The target was a lipoyl-binding domain-containing protein from the Bacteroidota/Chlorobiota group.

Target sequence: MLEKDKTLRNFTIGGIYYKTSLTNKFKNREPYEEPNTNLVKAFIPGTIVEIKVKHGQKVLEGEPLLLLEAMKMRNIIIAPKDARIKKLWVKVNDLVSRNQLLIELY

Starting antibody Fv, numbered sequentially along each chain: VH: QVQLVQSGAEVKKPGSSVKVSCKASGYTSRGYSISWVRQAPGQGLEYLGYILIQAGFTNYNDKFKGRVTITADKSTSTAYMELSSLRSEDTAVYYCARGKYYYIPDPMEVWGQGTMVTVSS VL: DVVMTQSPLSLPVTLGQPASISCRSSQSDLLSDGLSFFYWFQQRPGQSPRRLIYKTSNRDSGVPDRFSGSGSGTDFTLKISRVEAEDVGVYYCMQSLLGRATFGQGTKLEIK

The predicted pose of the binder on its target:
Amino acid sequence: MLEKDKTLRNFTIGGIYYKTSLTNKFKNREPYEEPNTNLVKAFIPGTIVEIKVKHGQKVLEGEPLLLLEAMKMRNIIIAPKDARIKKLWVKVNDLVSRNQLLIELY
Amino acid sequence: QVQLVQSGAEVKKPGSSVKVSCKASGYTSRGYSISWVRQAPGQGLEYLGYILIQAGFTNYNDKFKGRVTITADKSTSTAYMELSSLRSEDTAVYYCARGKYYYIPDPMEVWGQGTMVTVSS
Amino acid sequence: DVVMTQSPLSLPVTLGQPASISCRSSQSDLLSDGLSFFYWFQQRPGQSPRRLIYKTSNRDSGVPDRFSGSGSGTDFTLKISRVEAEDVGVYYCMQSLLGRATFGQGTKLEIK
């Protein structure tokens, strides 16, 4: 009998986090939680430079949502999937903390 | 399986420009990046810049300030790197490389075959 | 700007023996924020580079388990537990800071 239940899921930095299911024989290397791709969070602290979307707007995977400046470098936050903008929790010039909710999708 | 296929070798004169293409095929998500890296004969790897294909967002190595332009055609899944004002020192193999990107990049997972660009009188 | 320094630049190794390549980043404070990540690439003679290790210690798919990456702060290491003939080539470390890449000079691995 074959058993194939020992797959590690990677912790992905980006708009998507994957929960790793491990057997008792294997330990998580990092804290994991099941990703909720409807919640776009900042995993680094920074300043909101520009918001490129509005409430109700349809976005496709990969389309720009906002610009975040971290460590004097601009970084673009993109849509993790096809979705609509449910709520913007931030505005331009907000200083955001690690894990702060930025945008809700539906 | 993702594949990156680059345009063919080019011979250019100093002062001209070259535009190298990189077409992605196979399984690709729209949240990917294409990075450009060059390697002069007998030398190491040198980063030029990247583009997020779907967003059109670019990042450039400041060393090439004003000489490199990276663009994309989303409909054909093709990225382009243009280097202007060519010098003999720009003779190199130019590579494209694909990575994942959401808001922290995971670059250069898959590489193209390289494009030899020779700049000579 | 970030400078990545590899050591050694030339690495002759006897088949079946271990090999170790070190890499040091010039910017320690950026690495401590978790915004920068460390990578290893292999370039066999006449081939394009191939990513071996991503984010310091994770092997890419299809990379043999004799390759391992480790490190913290500014000091990073690629180890090959038992060198095989197919491992001949040049190895590059790279730091990615928010997508901006800086490569080390390369380490040429050869069989004695």

All structures and binding outcomes described here were computed, and none was measured in an experiment.

## VH L52V and VL L30E

VH L52, in CDR-H2, only grazed target I76 and I78, while VL L30, in CDR-L1, lay against target M71. With both mutated, the variant ranked better than the start and became the reference. The pose shifted, V52 settled against both isoleucines, and E30 had no lasting target contact. The compact, branched valine probably suited this hydrophobic strand, although the mutations were not tested separately.

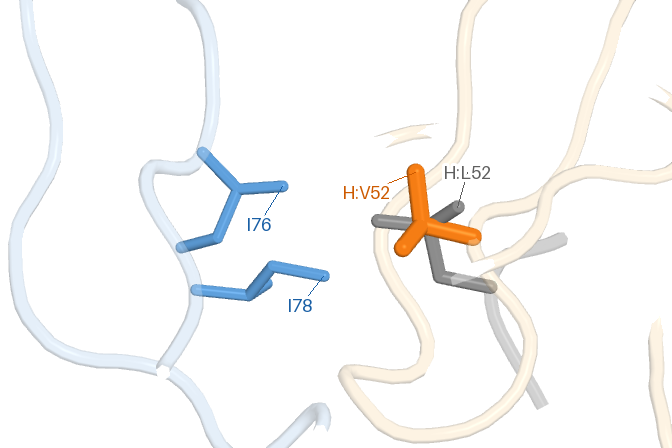
VH L52V beside target I76 and I78, with the old side chain gray, the new one orange and target residues blue. Here and below, any dashes link polar atoms that lie close in one sampled model; the text goes by what most predictions agree on, which may be fewer bonds.

## VL D29L

This mutation replaced a CDR-L1 aspartate that had no regular partner on the target. Predicted binding was unchanged, and the reference stood. L29 also stayed out of contact. In a shifted pose, VL D33 reached target R98 and N99, but contacts with target F43 and I44 were lost, so gains and losses may have cancelled.

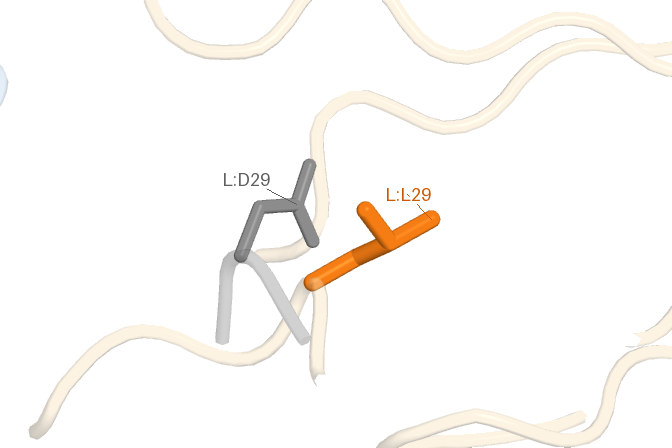
VL D29L, with the old binder laid onto the new pose and no target residue close enough to draw.

## VH Q54W

VH Q54, which rested on target G62, was exchanged for a bulky tryptophan. The variant ranked about level with the reference and was set aside. W54 met the same loop glycine, suggesting that its large ring found little extra surface to cover.

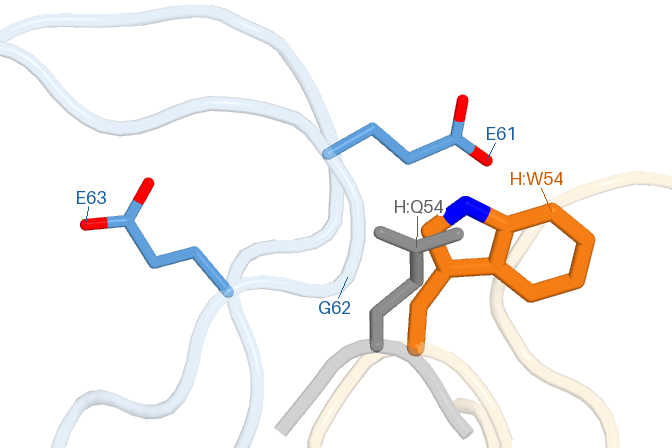
VH Q54W near target E61, G62 and E63.

## VH R30H and Y101L

VH R30 touched target E61 and made a backbone hydrogen bond to it. VH Y101, in CDR-H3, covered target I76 and I78 and hydrogen-bonded to the I76 backbone. Predicted affinity fell when both were replaced, and neither mutation was kept. H30 still touched E61 and L101 reached only I78. Both hydrogen bonds were gone, and either loss could have contributed.

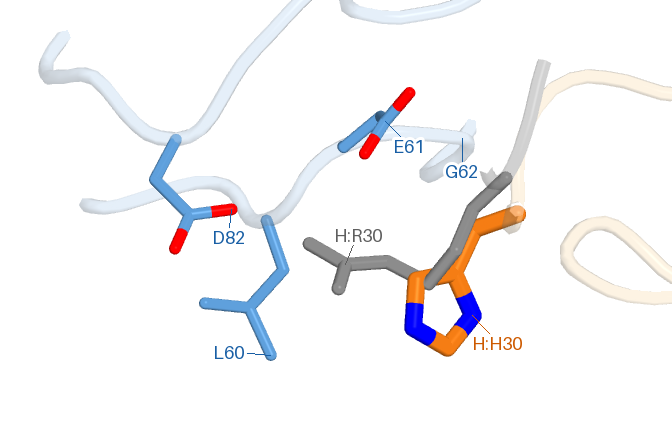
VH R30H with target L60, E61, G62 and D82.

## VH S29G and VL R100S

VH S29 made glancing contact with target E61, and VL R100 leaned on target M73. Shortening both left predicted affinity about the same, so the reference was retained. G29 remained marginal and S100 merely brushed M73, which suggests that neither original side chain contributed much.

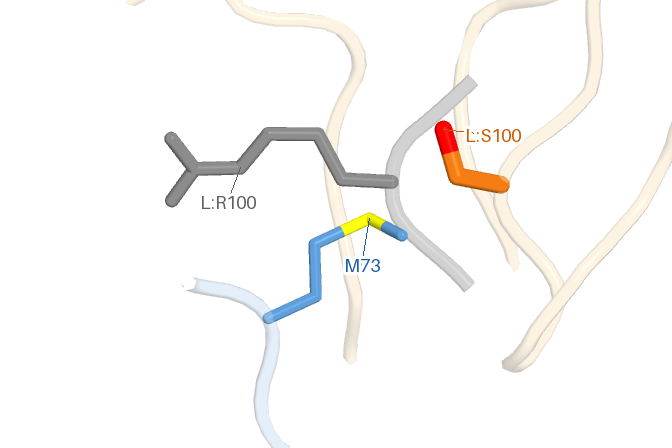
VL R100S beside target M73.

## VH F57H and Y102F

VH F57 spanned target L67, R74, N75 and I76, while VH Y102 touched target P80 and hydrogen-bonded to target E61. The modelled interface deteriorated with this pair, which was dropped. H57 gained a hydrogen bond to the R74 backbone but lost L67 and N75. F102, lacking the hydroxyl, retained only P80. Reduced hydrophobic coverage, the missing bond to E61, or both could explain the decline.

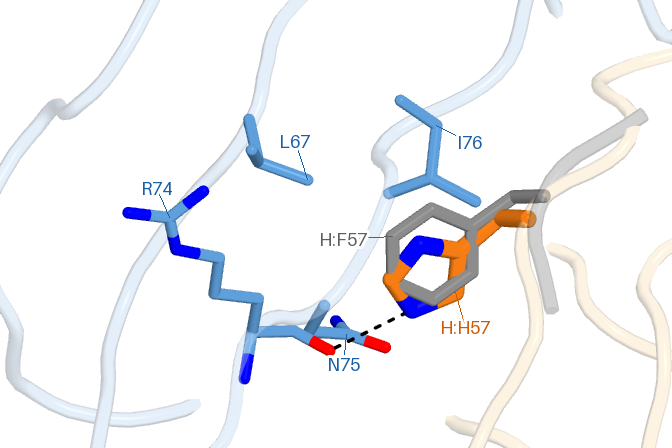
VH F57H against target L67, R74, N75 and I76.

## VH V52M and Q54L

Two CDR-H2 residues changed together: VH V52, which bridged target I76 and I78, and VH Q54, next to target G62. The variant ranked far worse and was discarded. L54 still met G62, but M52 touched only I78. As the pose moved, VH Y101 lost its packing with I76 and VH Y102 left target P80. The longer methionine may have displaced these tyrosines, though an effect of L54 cannot be excluded.

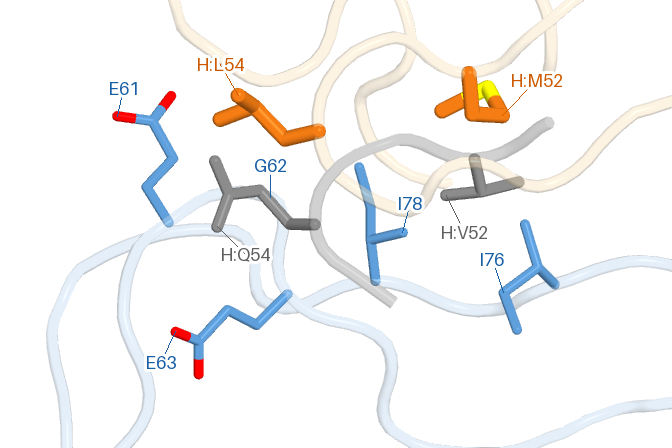
VH V52M and Q54L with target E61, G62, E63, I76 and I78.

## VH I104D and VL D29L

VH I104, in CDR-H3, sat against target F43, whereas VL D29 had no stable target contact. Together, the mutations were predicted to boost binding, and both entered the reference. D104 formed a salt bridge with target R98, and L29 remained away from the target. In the adjusted pose, VH N59 hydrogen-bonded to the backbone of target R74, and VL D33 engaged target R98 and N99. Because D29L alone had been neutral, the new charge pair was the likelier cause, perhaps helped by L29.

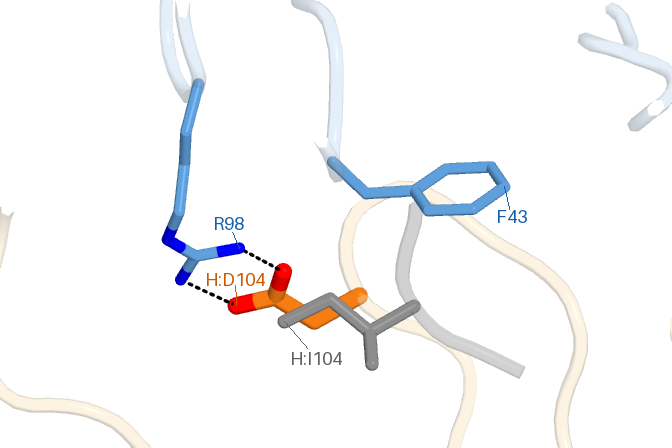
VH I104D near target F43 and R98.

## VL E30L

VL E30, which had no persistent target contact, was returned to the starting leucine. Predicted affinity rose, making this variant the reference. L30 found no steady partner either, so the contacts do not explain the gain. The result does suggest that a mutation accepted as part of a pair can be a liability.

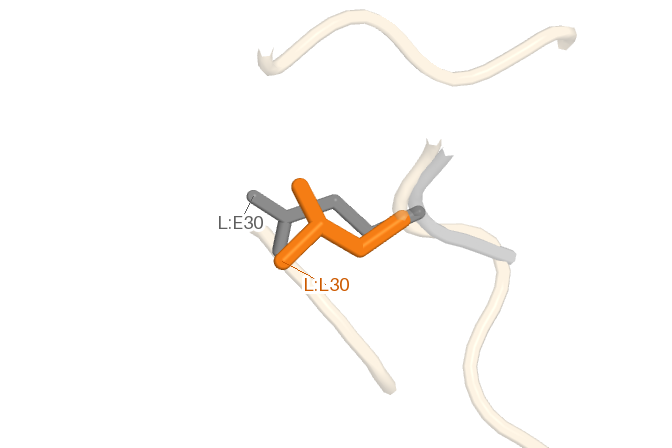
VL E30L, with the old binder laid onto the new pose and no target residue near enough to show.

## VL L97K

In CDR-L3, VL L97 nestled against target F43 and I44. A lysine here was predicted to diminish binding sharply and was rejected. The complex could not be modelled with confidence, leaving its contacts unknown. Burying a charge against two hydrophobic side chains was probably costly.

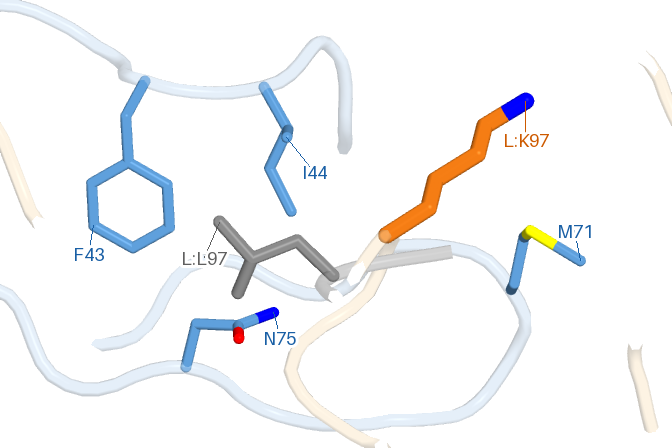
VL L97K laid onto the reference pose, with target F43, I44, M71 and N75.

## VH Y102R and VL F37T

VH Y102 bonded to target E61 and lay along target P80, while VL F37 skimmed target F43, I44 and R98. Predicted binding was greatly reduced without these two rings, and the reference stayed. No reliable pose emerged. Arginine could in principle pair with E61, but any such benefit was apparently outweighed by losing one or both aromatics.

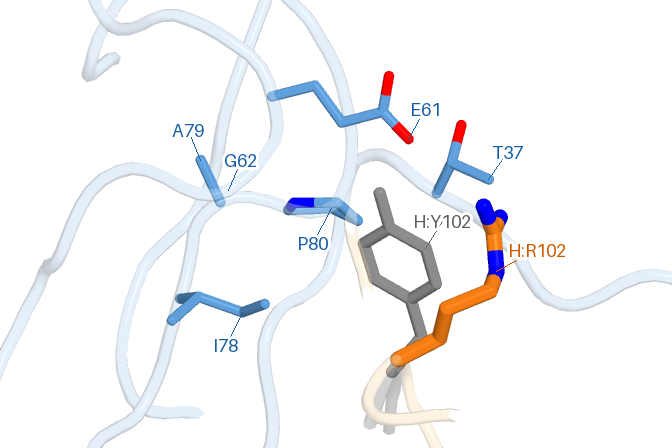
VH Y102R laid onto the reference pose, with target residues including T37, E61, I78 and P80.

## VH Y101N

VH Y101, with its ring on target I76 and I78 and its hydrogen bond to the I76 backbone, was now mutated alone. The modelled interface deteriorated markedly, so tyrosine was retained. N101 made no sustained contact, the pose shifted, and neighbouring VH Y102 lost its hold on target E61. Asparagine was probably too short and polar to replace a residue that appeared to anchor CDR-H3.

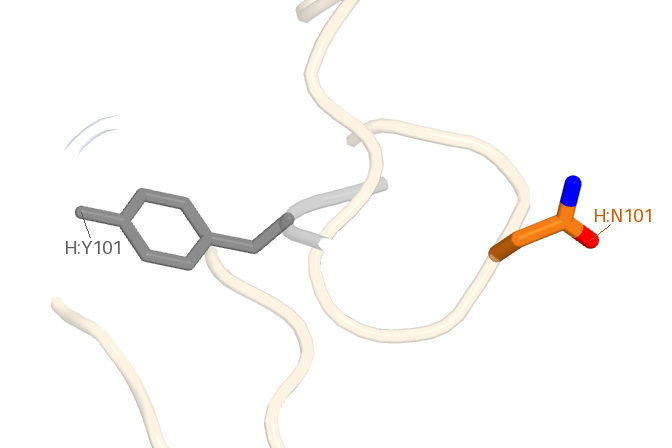
VH Y101N, with the old binder laid onto the new pose and no target residue within drawing range.

## VH V52I and D104P

VH V52 contacted target I76 and I78, and VH D104 paired with target R98. Predicted affinity fell steeply in the double mutant, which was not carried forward. I52 reached only I78, as methionine had, and P104 had no consistent partner. VH N59 also lost its bond to target R74. The missing salt bridge, proline's backbone constraint and extra bulk at VH 52 were all plausible contributors.

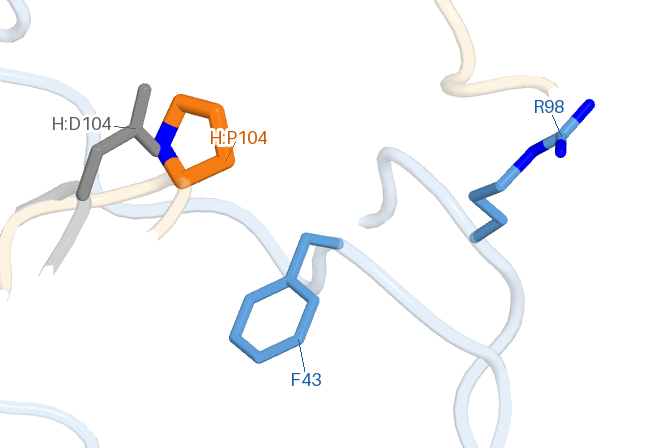
VH D104P near target F43 and R98.

## VH F57Y and VL S57A

VH F57 covered target L67, R74, N75 and I76, whereas VL S57, in CDR-L2, had no regular target contact. This variant ranked worse and was dropped. VH Y57 hydrogen-bonded to the R74 backbone but lost N75, and VL A57 remained unengaged. As with histidine, a more polar ring may have fitted less well despite its added bond, although each was tested alongside another mutation.

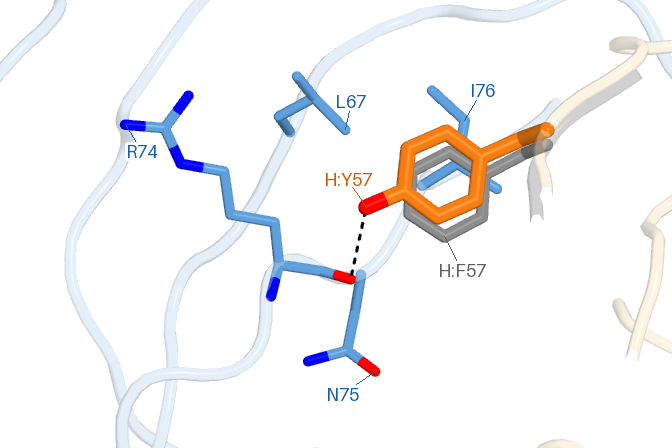
VH F57Y against target L67, R74, N75 and I76.

## VL Y54G and S57Y

Neither VL Y54, in the framework, nor VL S57 consistently touched the target in the reference. Mutating both made no appreciable difference to predicted binding, and the pair was not adopted. G54 stayed out of contact, while the new VL Y57 reached target K27. That gain may have been offset by VH Y102 losing its bond to target E61.

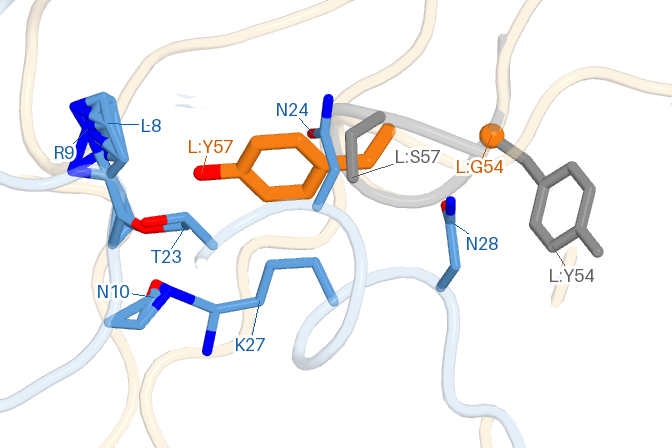
VL S57Y and Y54G, with the old binder laid onto the new pose, near target residues including N10, N24 and K27.

## VH N59H and VL D33A

VH N59 touched target M73 and bonded to the backbone of target R74. VL D33 formed a salt bridge with target R98 and a hydrogen bond with target N99. With both replaced, the variant ranked far worse and was rejected. Its pose was too uncertain to interpret. Alanine cannot make the aspartate's polar interactions, and histidine may not reproduce the asparagine's geometry, but their shares of the loss are unknown.

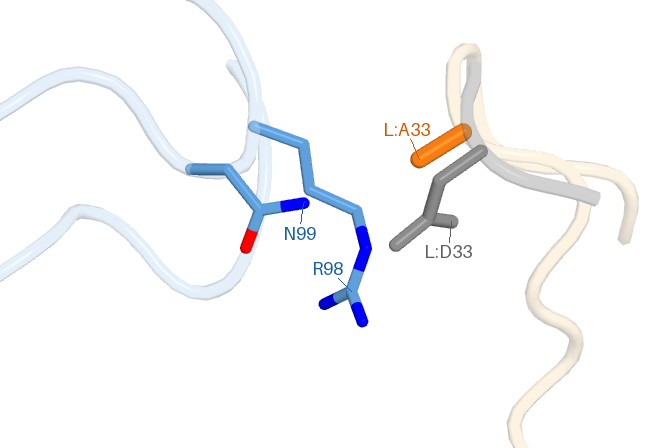
VL D33A laid onto the reference pose, beside target R98 and N99.

## VH D104F

VH D104, the salt-bridge partner of target R98, was changed to phenylalanine alone. Predicted binding was reduced, and aspartate was kept. F104 rested on target F43, as the original isoleucine had. Pairing with the arginine therefore seemed more valuable here than hydrophobic contact.

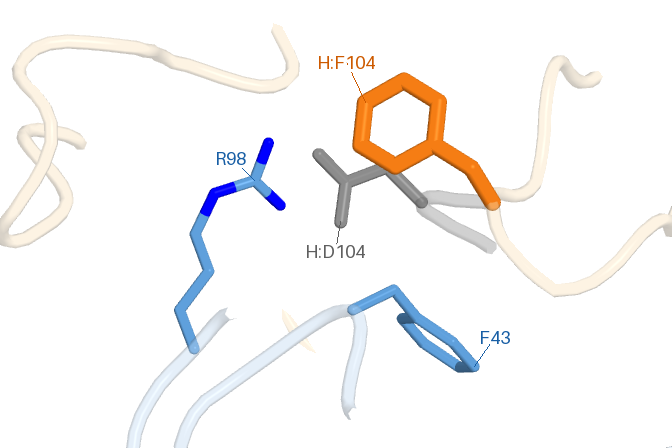
VH D104F beside target F43 and R98.

## The resulting design

The best design carried VH L52V, VH I104D and VL D29L, with VL L30 restored. It ranked far better than the start, and its interface was predicted with confidence.

Final sequence: VH: QVQLVQSGAEVKKPGSSVKVSCKASGYTSRGYSISWVRQAPGQGLEYLGYIVIQAGFTNYNDKFKGRVTITADKSTSTAYMELSSLRSEDTAVYYCARGKYYYDPDPMEVWGQGTMVTVSS VL: DVVMTQSPLSLPVTLGQPASISCRSSQSLLLSDGLSFFYWFQQRPGQSPRRLIYKTSNRDSGVPDRFSGSGSGTDFTLKISRVEAEDVGVYYCMQSLLGRATFGQGTKLEIK

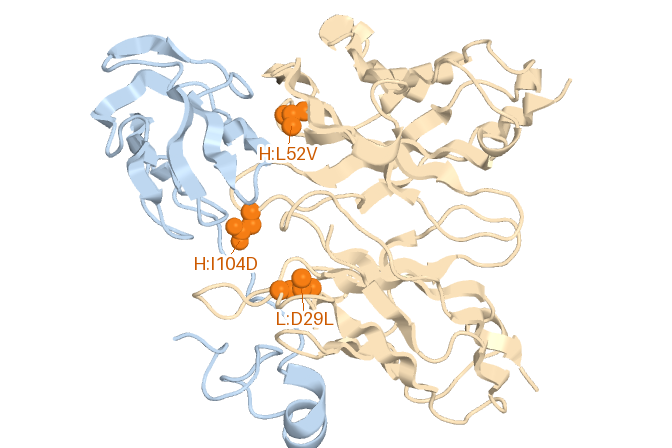
The whole final complex, with the target pale blue, the binder pale orange and side chains that differ from the start as orange spheres.

## What the predictions favor

The predictions favored a close hydrophobic fit around target I76 and I78: a compact valine at VH 52, phenylalanine at VH 57, and a tyrosine at VH 101 that also bonds to the strand's backbone. They likewise favored leucine at VL 97 against target F43 and I44, and aspartate at VH 104 opposite target R98. Paired mutations gave less direct support for VL D33 at target R98 and N99, VH N59 at target R74, and VH Y102 at target E61 and P80.

The changes to avoid were a positive charge at VL 97, a small polar residue at VH 101, loss of the acids facing target R98, and probably extra bulk at VH 52 or polar rings at VH 57. Enlarging VH 54 or adding a peripheral contact from VL 57 brought no predicted benefit.